Scientist: The target is YqzH, an uncharacterized Bacillus subtilis protein: MEKFVEKMLGQALRQYGRNVAIDPLSPYEKQSLKAALQERRNEEPDEDLHAHIEDIIYDYVTNQGLFS

The starting antibody Fv, numbered sequentially along each chain, is: VH: EVQLLESGGGLVQPGGSLRLSCAASGFIRYKRPMSWVRQAPGKGLEWVSSINGNGDSTYYADSVKGRFTISRDNSKNTLYLQMNSLRAEDTAVYYCARWPLTTPSSKEPSFVWGQGTTVTVSS VL: QAVLTQPASLSASPGASASLTCTLRSGFNVGGYSIYWYQQKPGSPPQYLLRYLSELLKQQGSGVPSRFSGSKDASANAGILLISGLQSEDEADYYCMINHNYRLVFGGGTKLTVL

Here is the predicted structure of the unmutated complex.
């Protein structure tokens, strides 16, 4: 669980209007997103880490209604 | 919701060729990997092939490698399986499947499966 | 290679529970994979039941009764499908699957008979 991964998650969220410095990820959000990332890496191990994170965050944001 | 419809199955002699298609319709948010899975009569499920979202990486079961080619046309939302040098053991129902979205909190189905198309390889 | 092993058959009485196991070959850790479960009745395509990665990260298929549940036995390196309150319509073939390195790895299936 790298602080680098958490920074990348925060950067991806900022593109959708969430600033984690003001609105931090909860422990449950962190756990859920990191587990999804690990599963993705086991399924598609040669896919770029940045691509995994962008896909996970886009799906999280759109399914959680963060833009409405 | 995404719906998948396979076509192109039929009766073919050993050594022949067939091209399966899988048309995707409905709301499509991402170009996710897709797969072909088959089931021979009275047998279990067998993975055949997968293709990544872009279509530039392909994967095959050893039993079909060199004979089958998976491809996709993302402008038509269609997945293909070109099957050459067909054998009796290729007789099965062939399903296409779109891989799930990655978020564990999604209410979307795991894999989206088609209804299947039947391939019979017989003299 | 990743391999999933299921018992070929299982019988249980109406109203009882059935525990269907799905064992991942040693060398691969069941904890790092979602276990997908499918039900198949004769003449029909497989129907998605549920996905289980962990208690925090699981998904029930749409319309699937709550008496179907997933879990894992880490010591056996296995996924488990528990069906409680068995009904006659639960008689079917049950497949587990993991997705490993672009390959969909299926178990051989378990035929559940409800006596």
């Amino acid at each position: 669980m790298e602080k680098f991964v958490e920074k990348m998650l925060g950067q991806a969220l900022r593109q959708y209007g969430r600033n984690v410095a003001i609105d931090p990820l909860s422990p449950y959000e962190k756990q859920s997103l990191k587990a999804a990332l690990q599963e993705r890496r086991n399924e598609e191990p040669d896919e770029d880490l940045h691509a995994h994170i962008e896909d996970i965050i886009y799906d999280y944001v759109t399914n959680q209604g963060l833009f409405s | 919701e995404v719906q998948l419809l396979e076509s192109g199955g039929g009766l073919v002699q050993p050594g022949g060729s067939l091209r399966l298609s899988c048309a995707a319709s409905g709301f499509i948010r991402y170009k996710r990997p897709m797969s072909w899975v088959r089931q021979a009569p009275g047998k279990g499920l067998e993975w055949v092939s997968s293709i990544n979202g872009n279509g530039d990486s392909t994967y095959y079961a050893d039993s079909v490698k060199g004979r089958f080619t998976i491809s996709r046309d993302n402008s038509k939302n269609t997945l293909y399986l070109q099957m050459n040098s067909l054998r009796a053991e290729d007789t099965a129902v062939y399903y296409c499947a779109r891989w799930p979205l990655t978020t564990p909190s999604s209410k979307e189905p795991s894999f989206v499966w088609g209804q299947g198309t039947t391939v019979t390889v017989s003299s | 290679q990743a391999v999933l092993t299921q018992p070929a058959s299982l019988s249980a009485s109406p109203g009882a529970s059935a525990s269907l196991t799905c064992t991942l070959r040693s060398g691969f850790n069941v904890g790092g994979y979602s276990i997908y479960w499918y039900q198949q009745k004769p003449g029909s395509p497989p129907q998605y039941l549920l996905r289980y990665l962990s208690e925090l990260l699981k998904q029930q298929g749409s319309g699937v009764p709550s008496r179907f549940s997933g879990s894992k036995d880490a010591s056996a390196n296995a996924g488990i499908l528990l069906i409680s309150g068995l009904q006659s319509e639960d008689e079917a073939d049950y497949y587990c699957m993991i997705n490993h390195n672009y390959r969909l790895v299926f178990g051989g299936g378990t035929k559940l008979t409800v006596l």

Where do they meet?

Colleague: On a largely helical, acidic surface. Light-chain loops follow target E39 through D46, while heavy-chain loops reach R40, E44, Y58 and D59. Structures and binding effects alike are predicted, not measured, and may be mistaken.

Scientist: Tell me if heavy-chain S106->L, in CDR-H3, compromises binding.

Colleague: Probably, by prediction. Serine only grazes target N63, and the leucine variant cannot be placed reliably, so the cause is unclear. Serine stays.

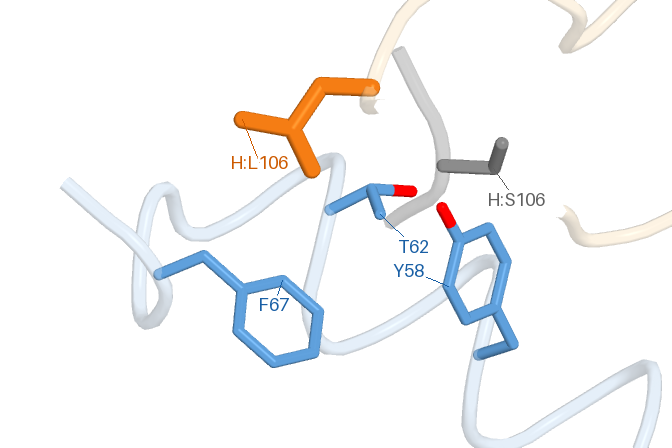
Heavy-chain S106->L, old binder laid onto the new pose, with the old side chain gray, the new orange, and target Y58, T62 and F67 blue. Only one of the repeated predictions is pictured each time, with dashes for its possible hydrogen bonds; some don't hold up in repeat predictions, and the text doesn't count them.

Scientist: Does the light-chain S34->N variant hold on as well as before?

Colleague: No, it is predicted to hold less well. This CDR-L1 serine hydrogen-bonds to target E39. The longer asparagine may not fit, though its pose is uncertain.

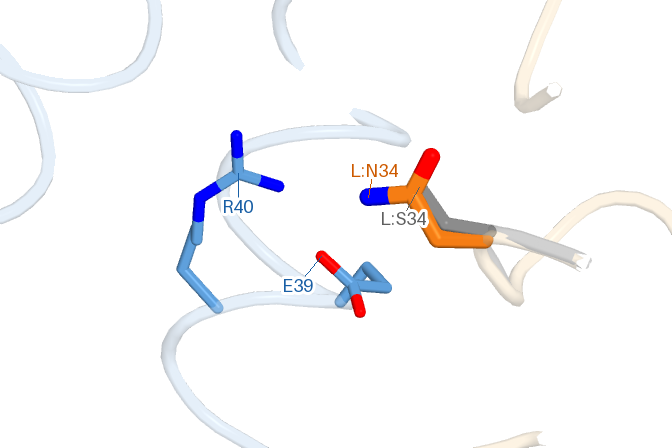
Light-chain S34->N, overlaid on the new pose, near target E39 and R40.

Scientist: Indicate whether heavy-chain R32->W raises, lowers or preserves binding.

Colleague: It raises predicted binding and joins the parent sequence, the base for later swaps. This CDR-H1 arginine salt-bridges target E44 but sits near the like-charged R40. Tryptophan makes no lasting contact, while heavy-chain R29 and T103 gain hydrogen bonds to target Y58 and D59, respectively. Those bonds, or reduced repulsion, may explain it.

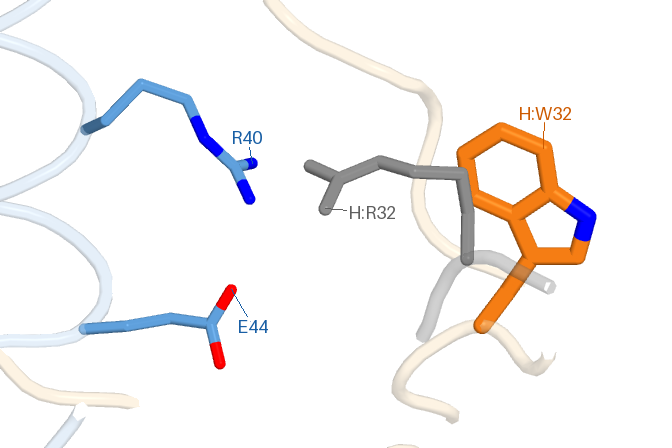
Heavy-chain R32->W beside target R40 and E44.

Scientist: Does light-chain Y102->N improve affinity?

Colleague: No, predicted affinity drops sharply. This CDR-L3 tyrosine lies against target E44, P45 and D46 and hydrogen-bonds to the nearby target backbone. Asparagine gives no dependable pose, suggesting the ring is an anchor.

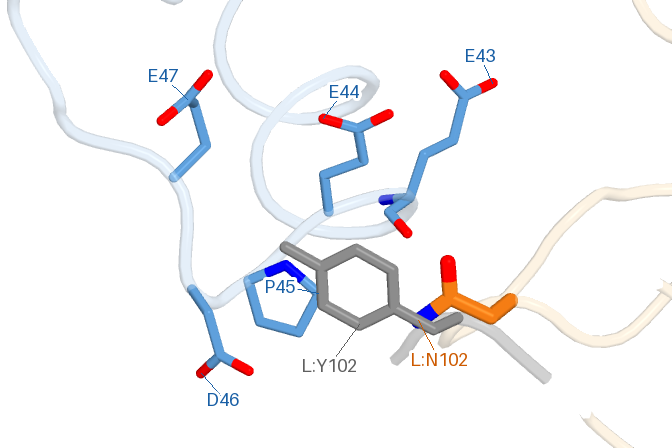
Light-chain Y102->N beside target E43 through E47.

Scientist: How would heavy-chain L101->Y change the interaction?

Colleague: It is expected to weaken it. In CDR-H3, leucine brushes target D59, whereas tyrosine brushes D55. The binder shifts: heavy-chain T102 gains hydrogen bonds to target D55, but heavy-chain R29 and T103 lose theirs, apparently a poor trade.

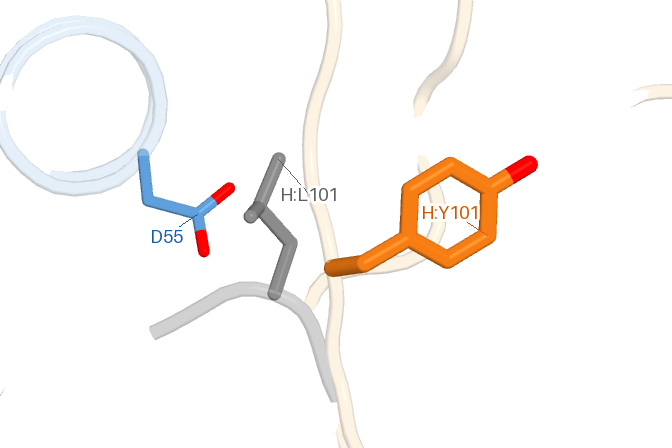
Heavy-chain L101->Y, overlaid on the new pose, near target D55.

Scientist: If the parent sequence acquires light-chain S34->V, which way does binding move?

Colleague: Steeply downward, in the prediction, with no trustworthy pose. Valine lacks the hydroxyl that bonds to target E39. Since asparagine also fares worse, the position seems to need both smallness and polarity.

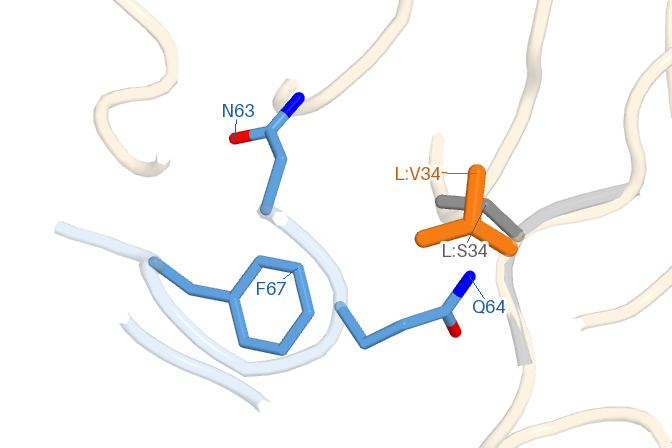
Light-chain S34->V, overlaid on the new pose, near target N63, Q64 and F67.

Scientist: Tell me if combining heavy-chain L101->Y and F111->Y with light-chain E55->D compromises binding.

Colleague: It doesn't; predicted binding strengthens slightly, and all three carry forward. Heavy-chain Y101 again skims target D55 instead of D59. From previously unengaged positions, CDR-H3 Y111 grazes target E43 and CDR-L2 D55 rests against target Y28. The pose shifts too, so no single swap earns the credit.

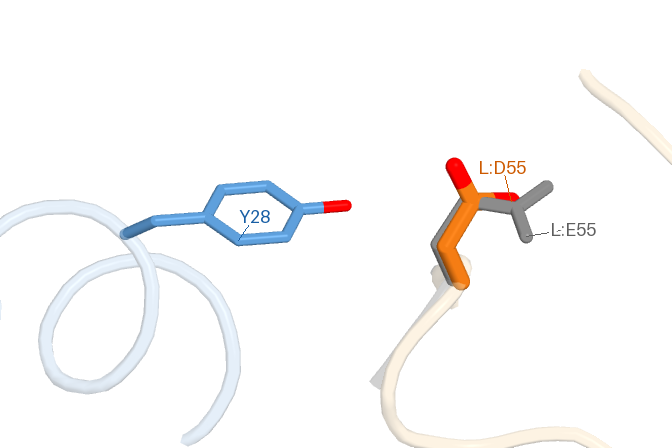
Light-chain E55->D, overlaid on the new pose, near target Y28.

Scientist: Does the heavy-chain T102->I variant hold on as well?

Colleague: About as well, as modelled, so threonine stays. This CDR-H3 position gives up hydrogen bonds to target D55, keeps touching Y58 and adds D59. Packing may offset the lost bonds.

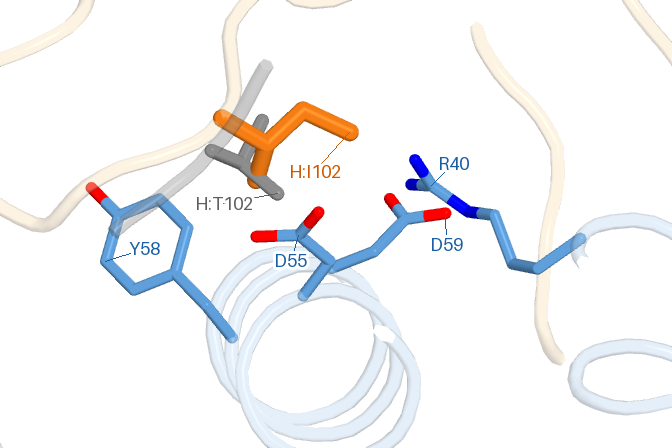
Heavy-chain T102->I among target R40, D55, Y58 and D59.

Scientist: Does light-chain N101->E raise, lower or preserve binding?

Colleague: It preserves predicted binding and is not adopted. Either residue at this CDR-L3 position bonds backbone to backbone with target N42. The variant adds contacts with E43 and P45, without evident benefit.

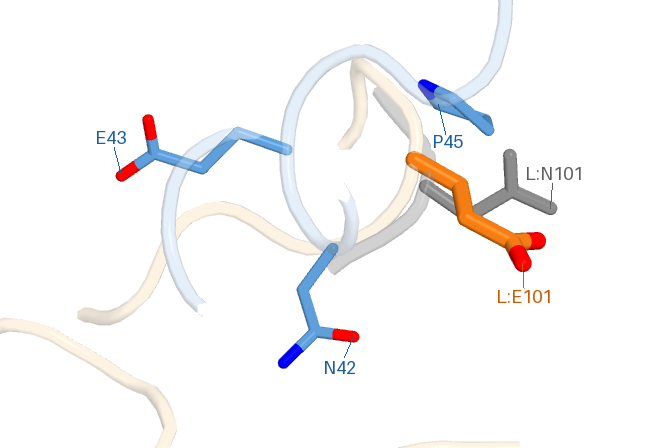
Light-chain N101->E beside target N42, E43 and P45.

Scientist: Could you tell me whether heavy-chain W99->S improves affinity?

Colleague: Yes, computed affinity improves slightly, and serine is kept. The CDR-H3 tryptophan presses against target E44, which serine hardly reaches. Heavy-chain P33 now meets E44 and light-chain L53 meets target E39, so removing bulk may let other residues settle.

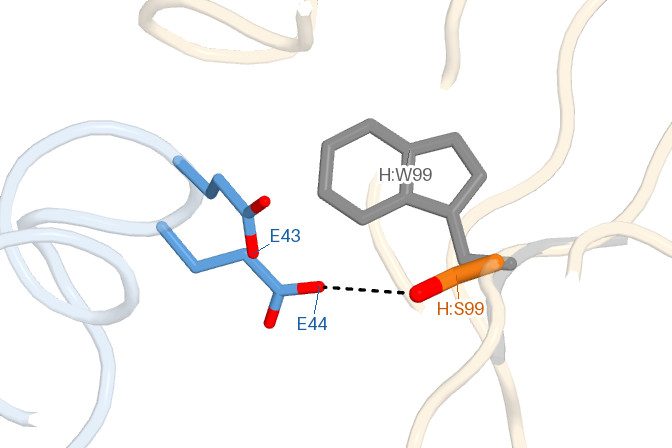
Heavy-chain W99->S beside target E43 and E44.

Scientist: How would heavy-chain Y101->R change the interaction?

Colleague: It strengthens the modelled interaction and enters the parent sequence. Tyrosine leans on target E44, whereas arginine forms a salt bridge with it. Positive charge plausibly suits this acidic patch.

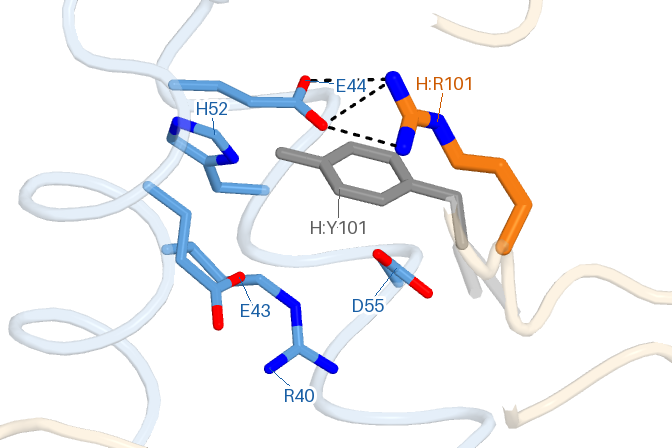
Heavy-chain Y101->R among target R40, E43, E44, H52 and D55.

Scientist: Suppose this parent sequence acquires heavy-chain T102->I. Where does binding move?

Colleague: Probably nowhere; the prediction stays flat, and threonine remains. Hydrogen bonds to target D55 again give way to packing against Y58 and D59, seemingly an even exchange.

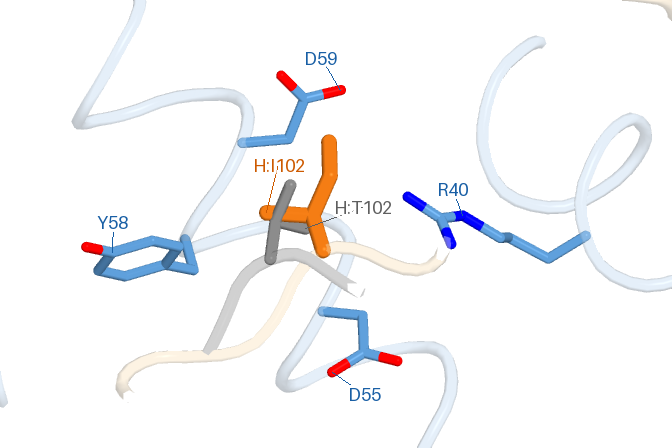
Heavy-chain T102->I with target R40, D55, Y58 and D59.

Scientist: Tell me if light-chain N101->I compromises binding.

Colleague: No, predicted binding is intact, though asparagine stays. The backbone bond to target N42 and the contact with P45 persist. As glutamate is also tolerated, the backbone probably matters most here.

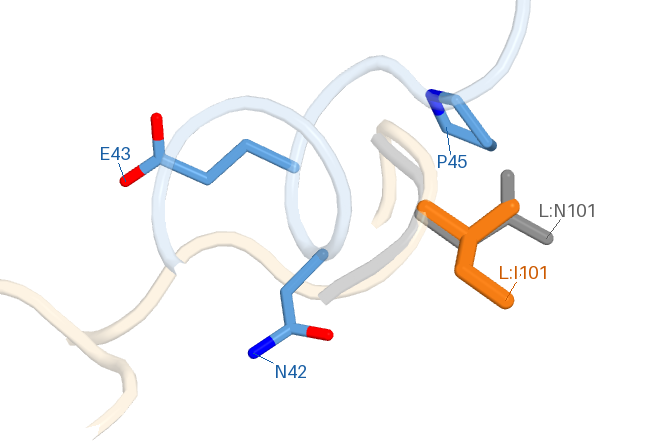
Light-chain N101->I beside target N42, E43 and P45.

Scientist: Does the heavy-chain W32->R reversion hold on as well?

Colleague: Yes, and even better, by prediction, so arginine returns. Tryptophan has no stable partner, while arginine salt-bridges target E44, and heavy-chain R101 switches to target E54. That new arrangement may explain why the earlier round favors the opposite swap.

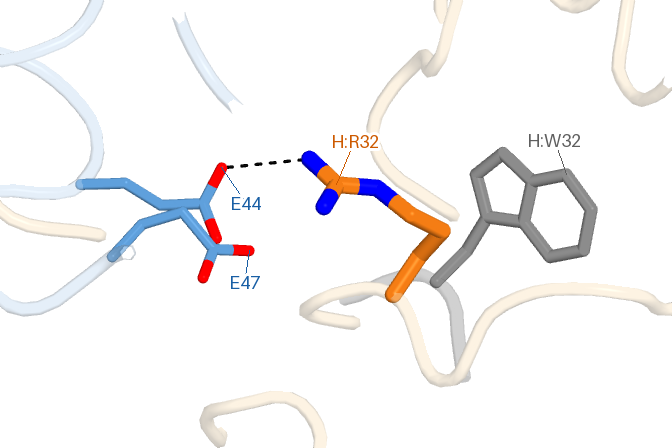
Heavy-chain W32->R beside target E44 and E47.

Scientist: Do heavy-chain R101->Y and light-chain L53->Y and S54->T together raise, lower or preserve binding?

Colleague: They lower predicted binding greatly, leaving the pose unresolved. In the parent sequence, heavy-chain R101 salt-bridges target E54 and D55. In CDR-L2, L53 nestles against target A35, A36 and E39, and S54 hydrogen-bonds to target S32. This round cannot apportion the blame.

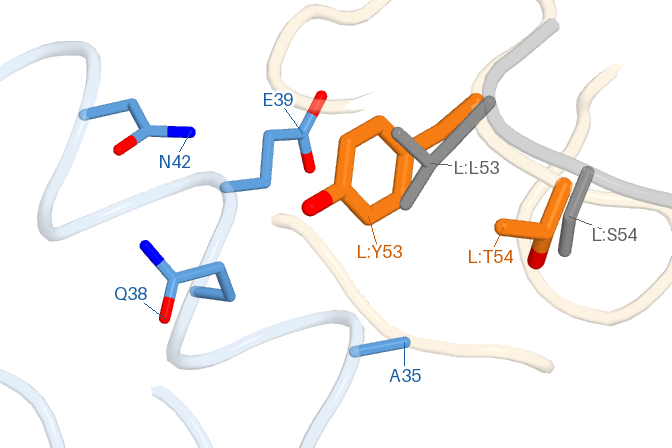
Light-chain L53->Y and S54->T, overlaid on the new pose, near target A35, Q38, E39 and N42.

Scientist: Does light-chain L53->V improve affinity?

Colleague: No, expected affinity falls a long way. Valine still touches target E39 but loses A35 and A36. Leucine's extra reach seems necessary to cover those small, nonpolar residues.

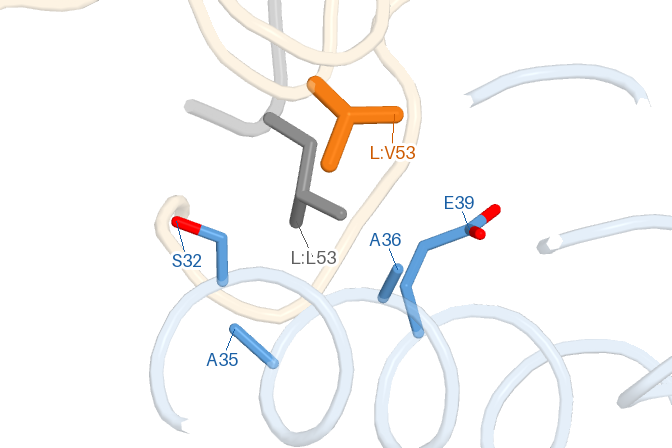
Light-chain L53->V against target S32, A35, A36 and E39.

Scientist: How would light-chain N99->Q change the interaction?

Colleague: It is predicted to weaken it severely. Both residues contact target E43 from CDR-L3, so the local contact doesn't explain it. CDR-L2 loses contacts with target Y28, S32 and A35, perhaps because the longer side chain nudges the light chain.

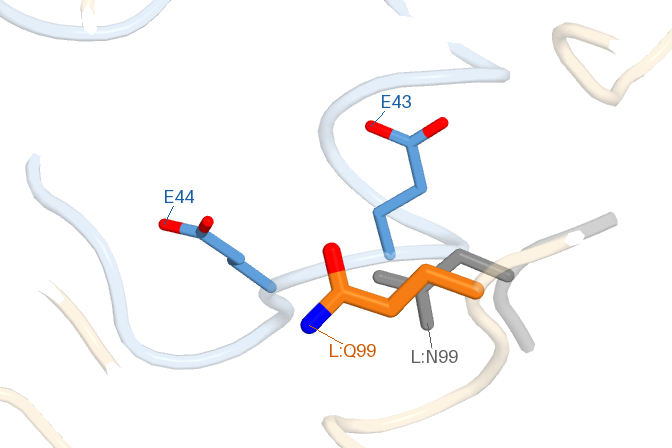
Light-chain N99->Q beside target E43 and E44.

Scientist: If the parent sequence acquires heavy-chain T102->R, which way does binding move?

Colleague: Upward, as computed, and the swap is kept. Threonine hydrogen-bonds to target D55; arginine retains a backbone bond, adds a salt bridge there and lies against D59. That apparently outweighs having target R40 nearby.

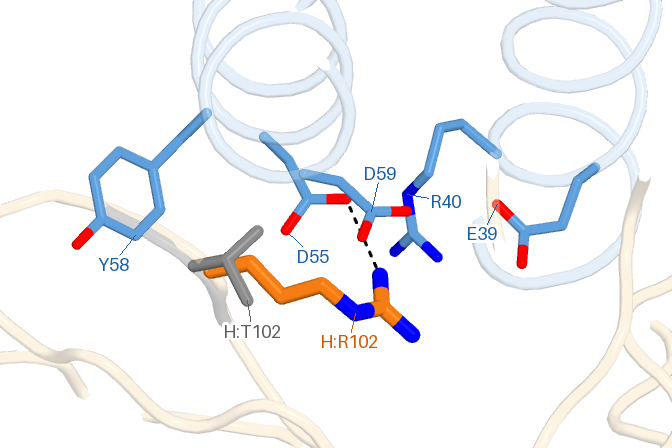
Heavy-chain T102->R among target E39, R40, D55, Y58 and D59.

Scientist: Which design comes out best?

Colleague: The one carrying heavy-chain W99->S, L101->R, T102->R and F111->Y with light-chain E55->D. It has a confidently modelled interface and is predicted to bind far better than the start: VH: EVQLLESGGGLVQPGGSLRLSCAASGFIRYKRPMSWVRQAPGKGLEWVSSINGNGDSTYYADSVKGRFTISRDNSKNTLYLQMNSLRAEDTAVYYCARSPRRTPSSKEPSYVWGQGTTVTVSS VL: QAVLTQPASLSASPGASASLTCTLRSGFNVGGYSIYWYQQKPGSPPQYLLRYLSDLLKQQGSGVPSRFSGSKDASANAGILLISGLQSEDEADYYCMINHNYRLVFGGGTKLTVL

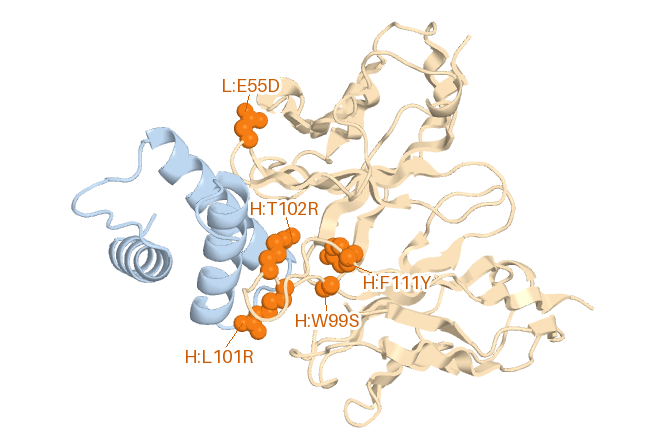
The final complex, target pale blue and binder pale orange, with side chains that differ from the start as orange spheres.

Scientist: So what does this target want?

Colleague: The predictions favor arginines at heavy-chain 32, 101 and 102, facing target E44, E54 and D55, although the benefit at 32 depends on the surrounding sequence. They slightly prefer serine to tryptophan at heavy-chain 99.

On the light chain, they favor a small hydroxyl side chain at 34 for target E39, leucine at 53 for the helix's alanines, asparagine at 99, and tyrosine at 102 against the target's E44 to D46 loop. Light-chain 101 tolerates varied chemistry. The swaps to avoid, by these predictions, enlarge light-chain 34, shorten 53, lengthen 99 or remove the ring at 102, even when the change looks conservative.